Researcher: What is the target, and where does the binder sit on it?

Modeller: It is a HicA-family addiction module toxin from an unclassified Nitrospira. Our nanobody is modelled against a helix, neighbouring strands and nearby loops. All structures and binding outcomes here are computed, not measured.

Researcher: The target sequence is: MKYRDFLKVLTANGFVEIRQESRHHQFEGYVDGKRRMVTAAYSQPGEDIKPRNLASMIRQSGLPKKLFD

The starting nanobody is: EVQLVESGGGVVQPGGSLRLSCAASGFTVSINGMYWYRQAAGIERELIASILNTGTTGYVDSVKGRFTISRDNSENTMYLQMNSLRAEDTGLYYCAAAVLLPSENYVKSYWGQGTLVTVSS

This is the structural model for those sequences.
């Protein structure tokens, strides 16, 4: 999965980018009434996401993993 | 070029109402979600309301029951109806949007310039 594909799903489910520092992009949203923050570390949106980083970002989001299939 | 322009801010008495607008412009605009943030003096910007392209809405507890977010897809405009306003609602209100850019095949987030709301007696 590429970062651009992850971000399409993330933002379709209530997240917006609030800050960027270097390659660290911070997204904020609400899931089940709870504020969530997701940090995505990339320089180009076409980069592939390592499986462990994908799992971490999905966990941070609080969204169902199935949304990212 | 995608732009967000807020409007409808002003001075209002406690207990009063205001309706904010956020107009999104661009030739090809597909919006995954739209958001209202507010910033009081000396405080970081805070998310207060959201509306997804599905129509699903979300609110923080401090505005639930008083504020209503809505969206007119035909005009690509979001609204925030603010009722029962209080002094603590004073601040700069920003809209934000997550916009799909088809030519770049990914989503970018955009922010407006803010519209000032002052609640004072």

Each candidate is built on the incumbent, the best design so far. Would p.Tyr35Arg/p.Tyr106Trp bind less well than the start?

Modeller: Yes, far less well, by prediction. The binder's Tyr35, in CDR1, lies against target Gly14 and Val16 and hydrogen-bonds to the Phe15 backbone. Its Tyr106, in CDR3, meets target Arg4 and Pro45. The candidate has no reliable pose, and neither change can be blamed alone.

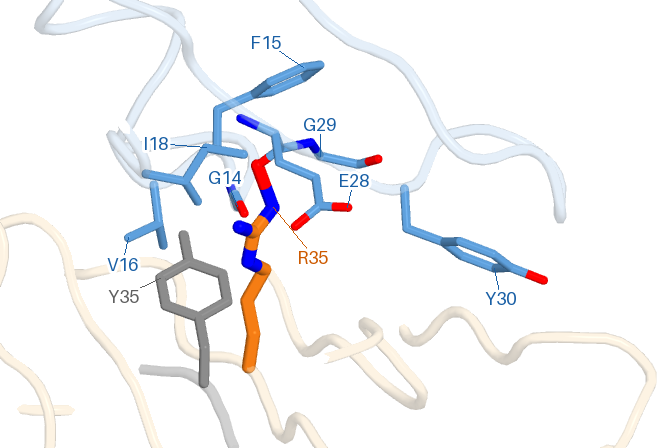
Binder p.Tyr35Arg near target Gly14, Phe15 and Val16, with the old side chain gray, the new orange and target residues blue. These views use one predicted model apiece and draw its polar contacts as dashes; the text goes by what most predictions agree on, which may be fewer bonds.

Researcher: I'm tempted to drop p.Leu100Asn/p.Tyr106Arg. Would I miss a better binder?

Modeller: No, predicted binding falls steeply. No dependable pose emerges, but both CDR3 side chains become more polar, which may spoil their packing against target Lys8, Arg4 and Pro45.

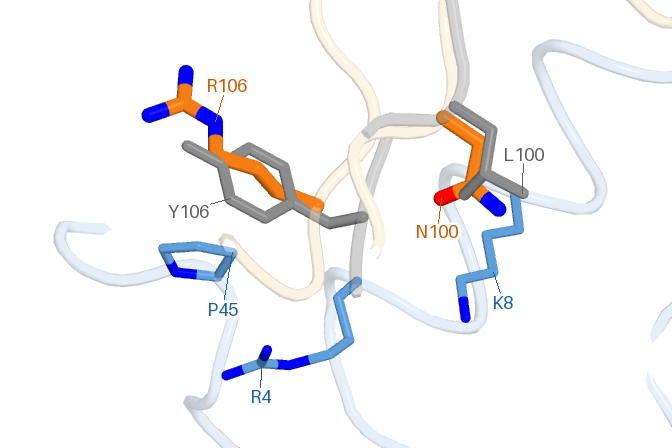
Binder p.Leu100Asn/p.Tyr106Arg laid onto the earlier pose, beside target Arg4, Lys8 and Pro45.

Researcher: Can I order p.Gly58Val without worrying about losing binding?

Modeller: Yes, binding is predicted to improve greatly, making this the incumbent. Glycine at this CDR2 position has no lasting contact, whereas valine reaches target Tyr30, plausibly covering part of the ring with nonpolar surface.

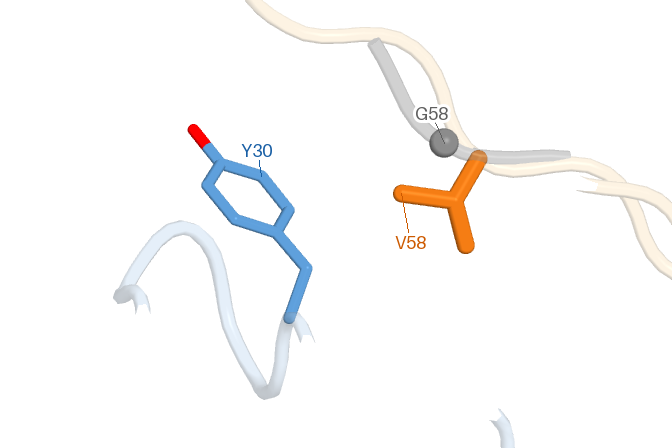
Binder p.Gly58Val beside target Tyr30.

Researcher: Relative to that incumbent, is p.Tyr106Arg tighter or looser?

Modeller: Much looser in the prediction, with no trustworthy placement. Here the binder's tyrosine touches target Arg4, Leu7 and Pro45 and hydrogen-bonds to Tyr42. Arginine removes the ring and probably brings unwelcome positive charge near Arg4.

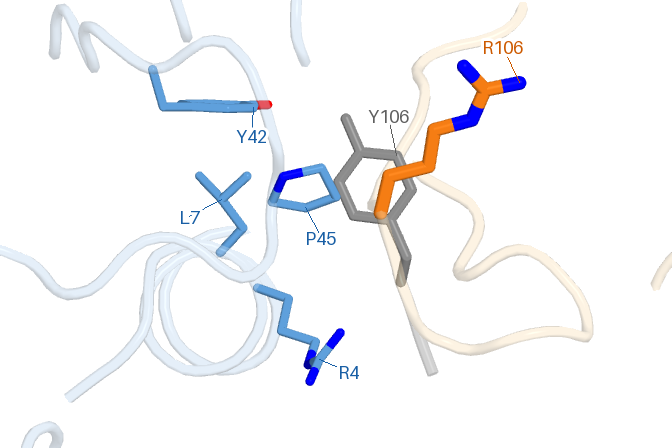
Binder p.Tyr106Arg laid onto the earlier pose, among target Arg4, Leu7, Tyr42 and Pro45.

Researcher: Would you expect p.Asn105Ser to destabilise the complex?

Modeller: Yes, I'd expect a large loss, and the pose becomes uncertain. The binder's Asn105, in CDR3, hydrogen-bonds to target Lys8, and serine may be too short to do so.

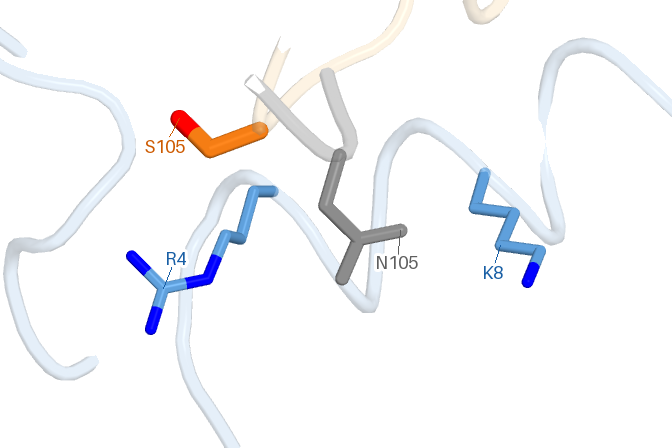
Binder p.Asn105Ser near target Arg4 and Lys8.

Researcher: Would p.Tyr35His bind less well than the incumbent?

Modeller: No, it is predicted to bind better and is carried forward. Histidine still rests on target Gly14 and Val16 but gives up the Phe15 hydrogen bond, while binder Asn32 gains one to the target's Lys8 backbone. This suggests a ring matters more here than tyrosine's hydroxyl.

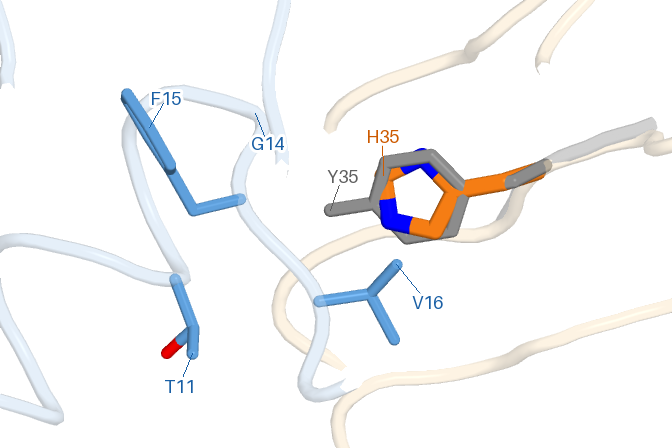
Binder p.Tyr35His beside target Gly14, Phe15 and Val16.

Researcher: Would dropping p.Leu100Val mean missing a better binder?

Modeller: No, computed binding is about the same, so leucine stays. The shorter valine loses steady contact with target Lys8, which suggests that contact contributes little.

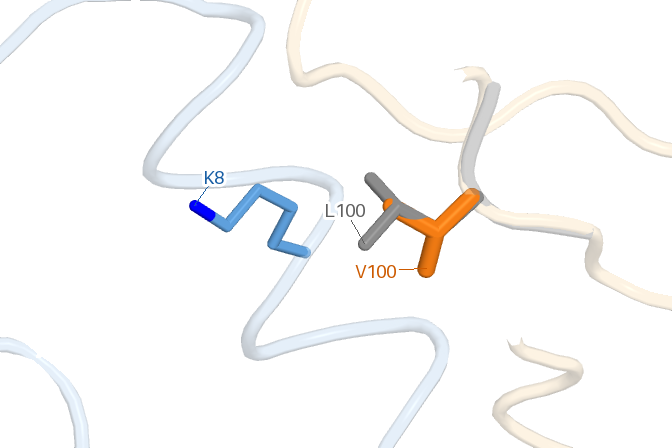
Binder p.Leu100Val near target Lys8.

Researcher: Can I order p.Ala96Arg without risking binding?

Modeller: No, predicted binding drops sharply. The binder's Ala96, at the base of CDR3, only grazes target Val16. A long, charged side chain may not fit there, though there is no reliable pose to check.

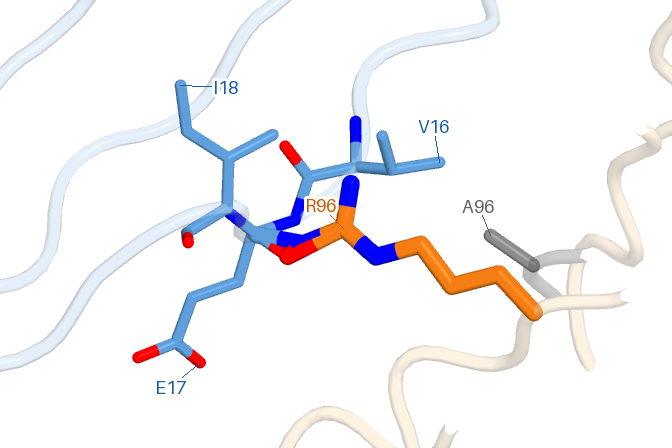
Binder p.Ala96Arg near target Val16, Glu17 and Ile18.

Researcher: Is p.Leu52Tyr a tighter or a looser binder?

Modeller: Far looser, as modelled, and it cannot be placed with confidence. The binder's Leu52, in CDR2, sits against target Asn13, where a large, rigid ring may be hard to accommodate.

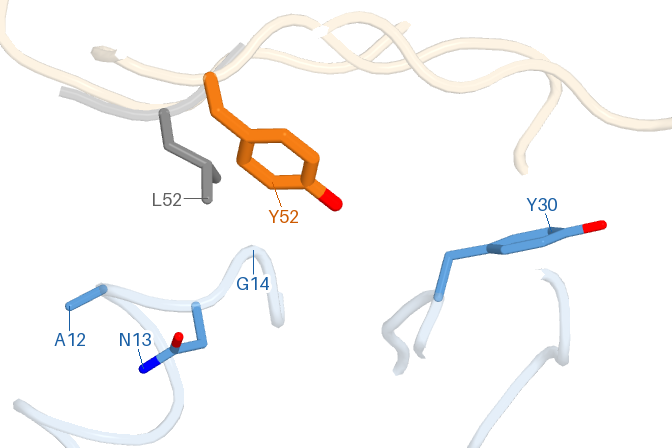
Binder p.Leu52Tyr near target Ala12, Asn13 and Gly14.

Researcher: Would you expect p.Val99Ile/p.Asn105Ser to destabilise the complex?

Modeller: Yes, predicted stability falls. Binder position 99 makes no steady contact either way, and Ser105 merely brushes target Arg4 instead of bonding to Lys8. Binder Asn32 also loses its hold on target Lys8 and Thr11. New contacts from binder Leu47 and Asp61 to the target strand from Glu28 to Tyr30 apparently don't compensate.

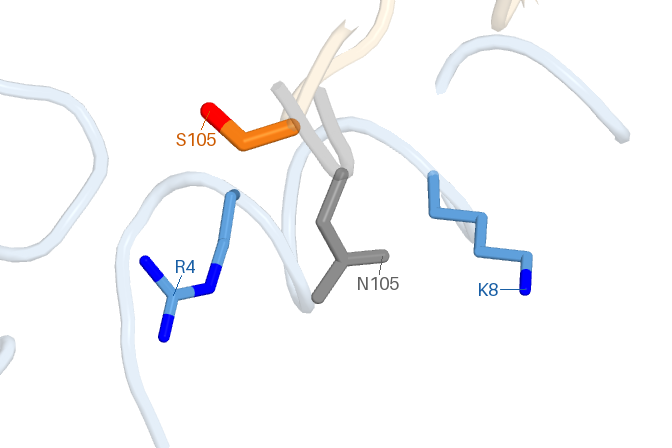
Binder p.Asn105Ser beside target Arg4 and Lys8.

Researcher: Would p.Val58Trp bind less well than the incumbent?

Modeller: Yes, the prediction is weaker. Tryptophan still meets target Tyr30, but binder Val60 loses that contact. Binder Asn32 and Leu100 also let go of target Lys8, although binder Tyr106 gains target Leu7. The extra bulk may shift how the nanobody sits.

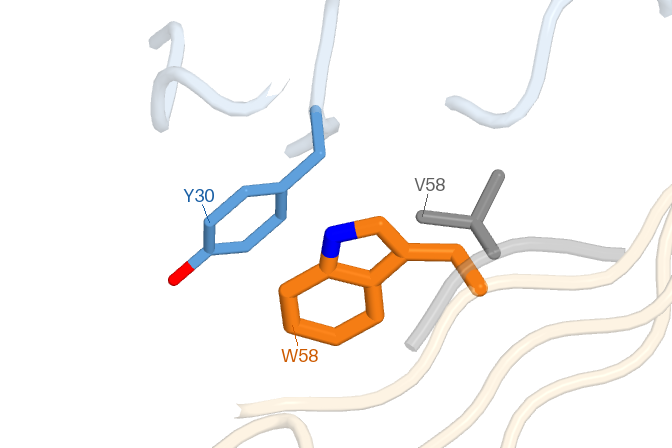
Binder p.Val58Trp beside target Tyr30.

Researcher: If I skip p.Tyr106Leu/p.Ser109Met, do I miss a better binder?

Modeller: No, expected binding is far worse, with no settled pose. The binder loses both the ring against target Pro45 and the CDR3 serine that touches target Glu17 and hydrogen-bonds to its backbone. Either could be responsible.

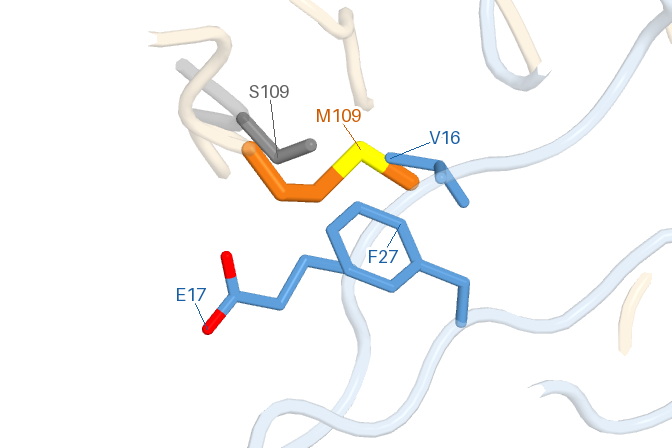
Binder p.Ser109Met laid onto the earlier pose, near target Val16, Glu17 and Phe27.

Researcher: Can I order p.Leu52Ser without losing binding?

Modeller: No, a large loss is predicted, and the placement is unreliable. Small, polar serine probably cannot replace leucine's packing against target Asn13. Together with the tyrosine result, that suggests a need for a medium-sized aliphatic side chain.

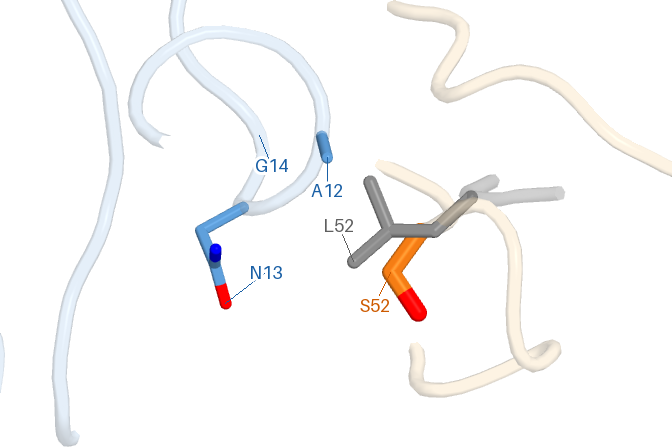
Binder p.Leu52Ser near target Ala12, Asn13 and Gly14.

Researcher: Is p.Val107Ile tighter or looser than the incumbent?

Modeller: Looser, by prediction. Both side chains at this CDR3 position touch target Lys8 and Thr11, while binder Leu100 loses Lys8. That contact seemed dispensable earlier, so the contacts don't really explain the decline.

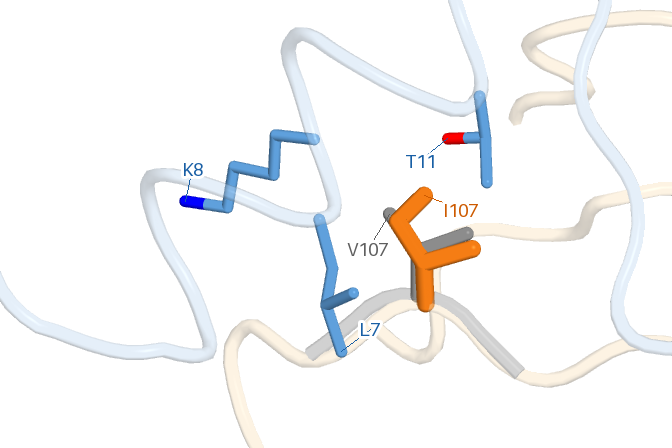
Binder p.Val107Ile beside target Leu7, Lys8 and Thr11.

Researcher: Would you expect p.Ser109His to destabilise the complex?

Modeller: Yes, severe destabilisation is predicted, with no credible pose. Serine is small enough to lie close to the target strand and bond to the Glu17 backbone, whereas histidine's ring may crowd it.

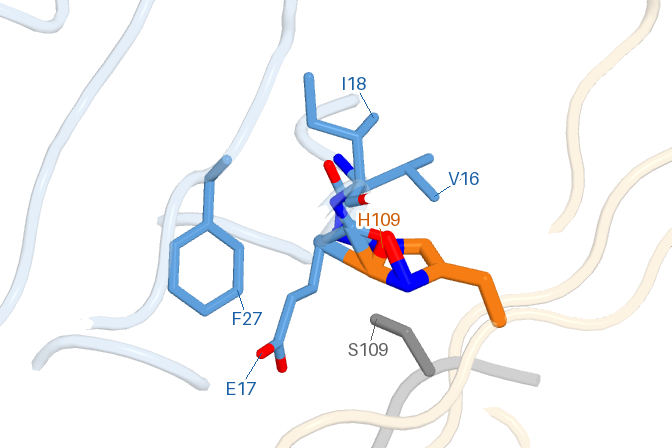
Binder p.Ser109His near target Val16, Glu17, Ile18 and Phe27.

Researcher: Would p.Gly33Ser/p.Tyr106Phe bind less well?

Modeller: No, modelled binding improves, and it becomes the incumbent. In CDR1, Ser33 hydrogen-bonds to the backbone of target Thr11, a residue glycine hardly reaches. Binder Phe106 nestles among target Arg4, Leu7, Tyr42 and Pro45, where the outgoing incumbent's tyrosine meets only Pro45. Elsewhere, binder Leu47 gains target Gly29 and binder Glu104 bonds to target Arg4, while binder Asn32 loses target Lys8 and Thr11. Either change could supply the benefit.

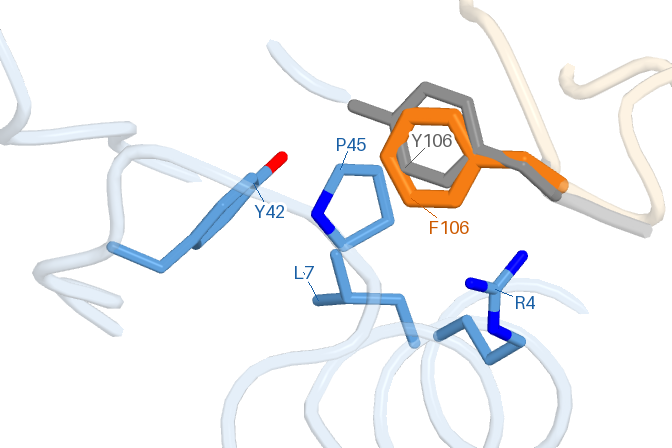
Binder p.Tyr106Phe among target Arg4, Leu7, Tyr42 and Pro45.

Researcher: I'm tempted to drop p.His35Phe/p.Leu52Ile. Would I miss a better binder?

Modeller: Yes, it is predicted to bind better, so both changes are kept. Binder Phe35 adds target Phe15 to the contacts with Gly14 and Val16. Ile52 trades leucine's packing on target Asn13 for light contact from Ala12 to Gly14. Binder Val107 swaps target Lys8 for Leu7, and binder Leu47 leaves target Tyr30. The more hydrophobic ring may help, but its effect isn't isolated.

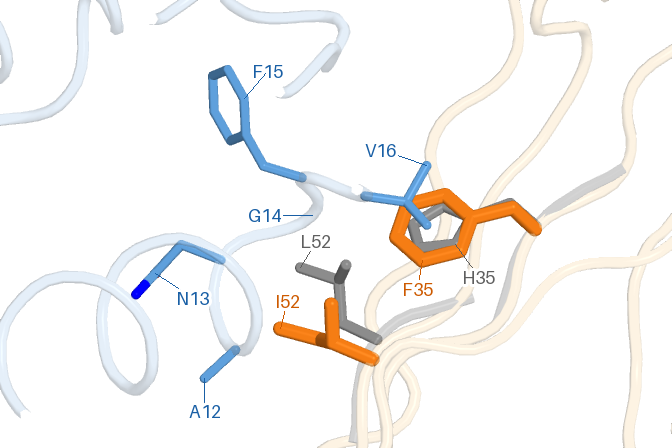
Binder p.His35Phe/p.Leu52Ile along target Ala12 to Val16.

Researcher: Can I order p.Asn105Ser/p.Val107Tyr without worrying about binding?

Modeller: No, computed binding is far weaker. Binder Ser105 lacks asparagine's hydrogen bonds to target Arg4 and Lys8, and Tyr107 meets target Lys8 and Thr11 rather than Leu7 and Thr11. Binder Leu47, Leu100 and Glu104 lose contacts too. The serine change was unfavourable alone, so tyrosine's share is unclear.

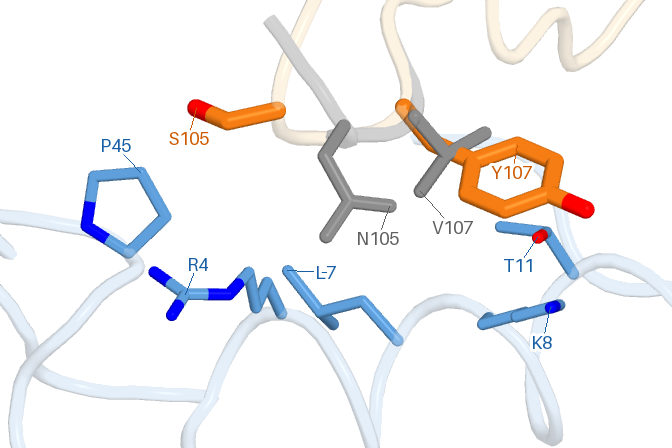
Binder p.Asn105Ser/p.Val107Tyr near target Arg4, Leu7, Lys8 and Thr11.

Researcher: Which design ranks highest overall?

Modeller: The one carrying p.Gly33Ser/p.Tyr35Phe/p.Leu52Ile/p.Gly58Val/p.Tyr106Phe. It is predicted to bind far better than the start, with a confidently modelled interface. Its sequence is: EVQLVESGGGVVQPGGSLRLSCAASGFTVSINSMFWYRQAAGIERELIASIINTGTTVYVDSVKGRFTISRDNSENTMYLQMNSLRAEDTGLYYCAAAVLLPSENFVKSYWGQGTLVTVSS

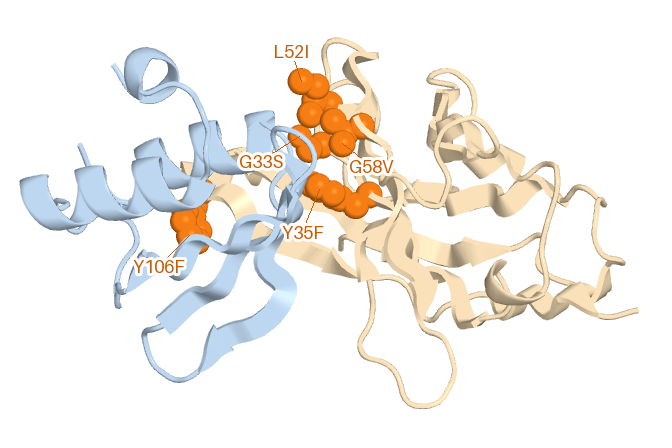
The whole final complex, with the target pale blue, the binder pale orange and side chains that differ from the start as orange spheres.

Researcher: So what does this target want from a binder?

Modeller: The predictions favour closely fitted nonpolar side chains. The clearest case is valine at binder position 58 against target Tyr30, which outranks both glycine and tryptophan. They also favour rings at binder positions 35, over target Gly14 to Val16, and 106, between target Arg4, Leu7, Tyr42 and Pro45. The best design has phenylalanine at both, although each arrives with another change. Binder position 52 suits leucine or isoleucine, and 107 suits valine.

For hydrogen bonds, they favour binder Asn105 facing target Lys8, Ser109 against the target's Glu17 backbone, and possibly Ser33 against its Thr11 backbone. The binder's framework Tyr37 and Trp111 also engage the target's strands, though no candidate varies them.

On the binder, the predictions argue against arginine at 96 or 106, serine at 52 or 105, and extra bulk at 52, 107 or 109.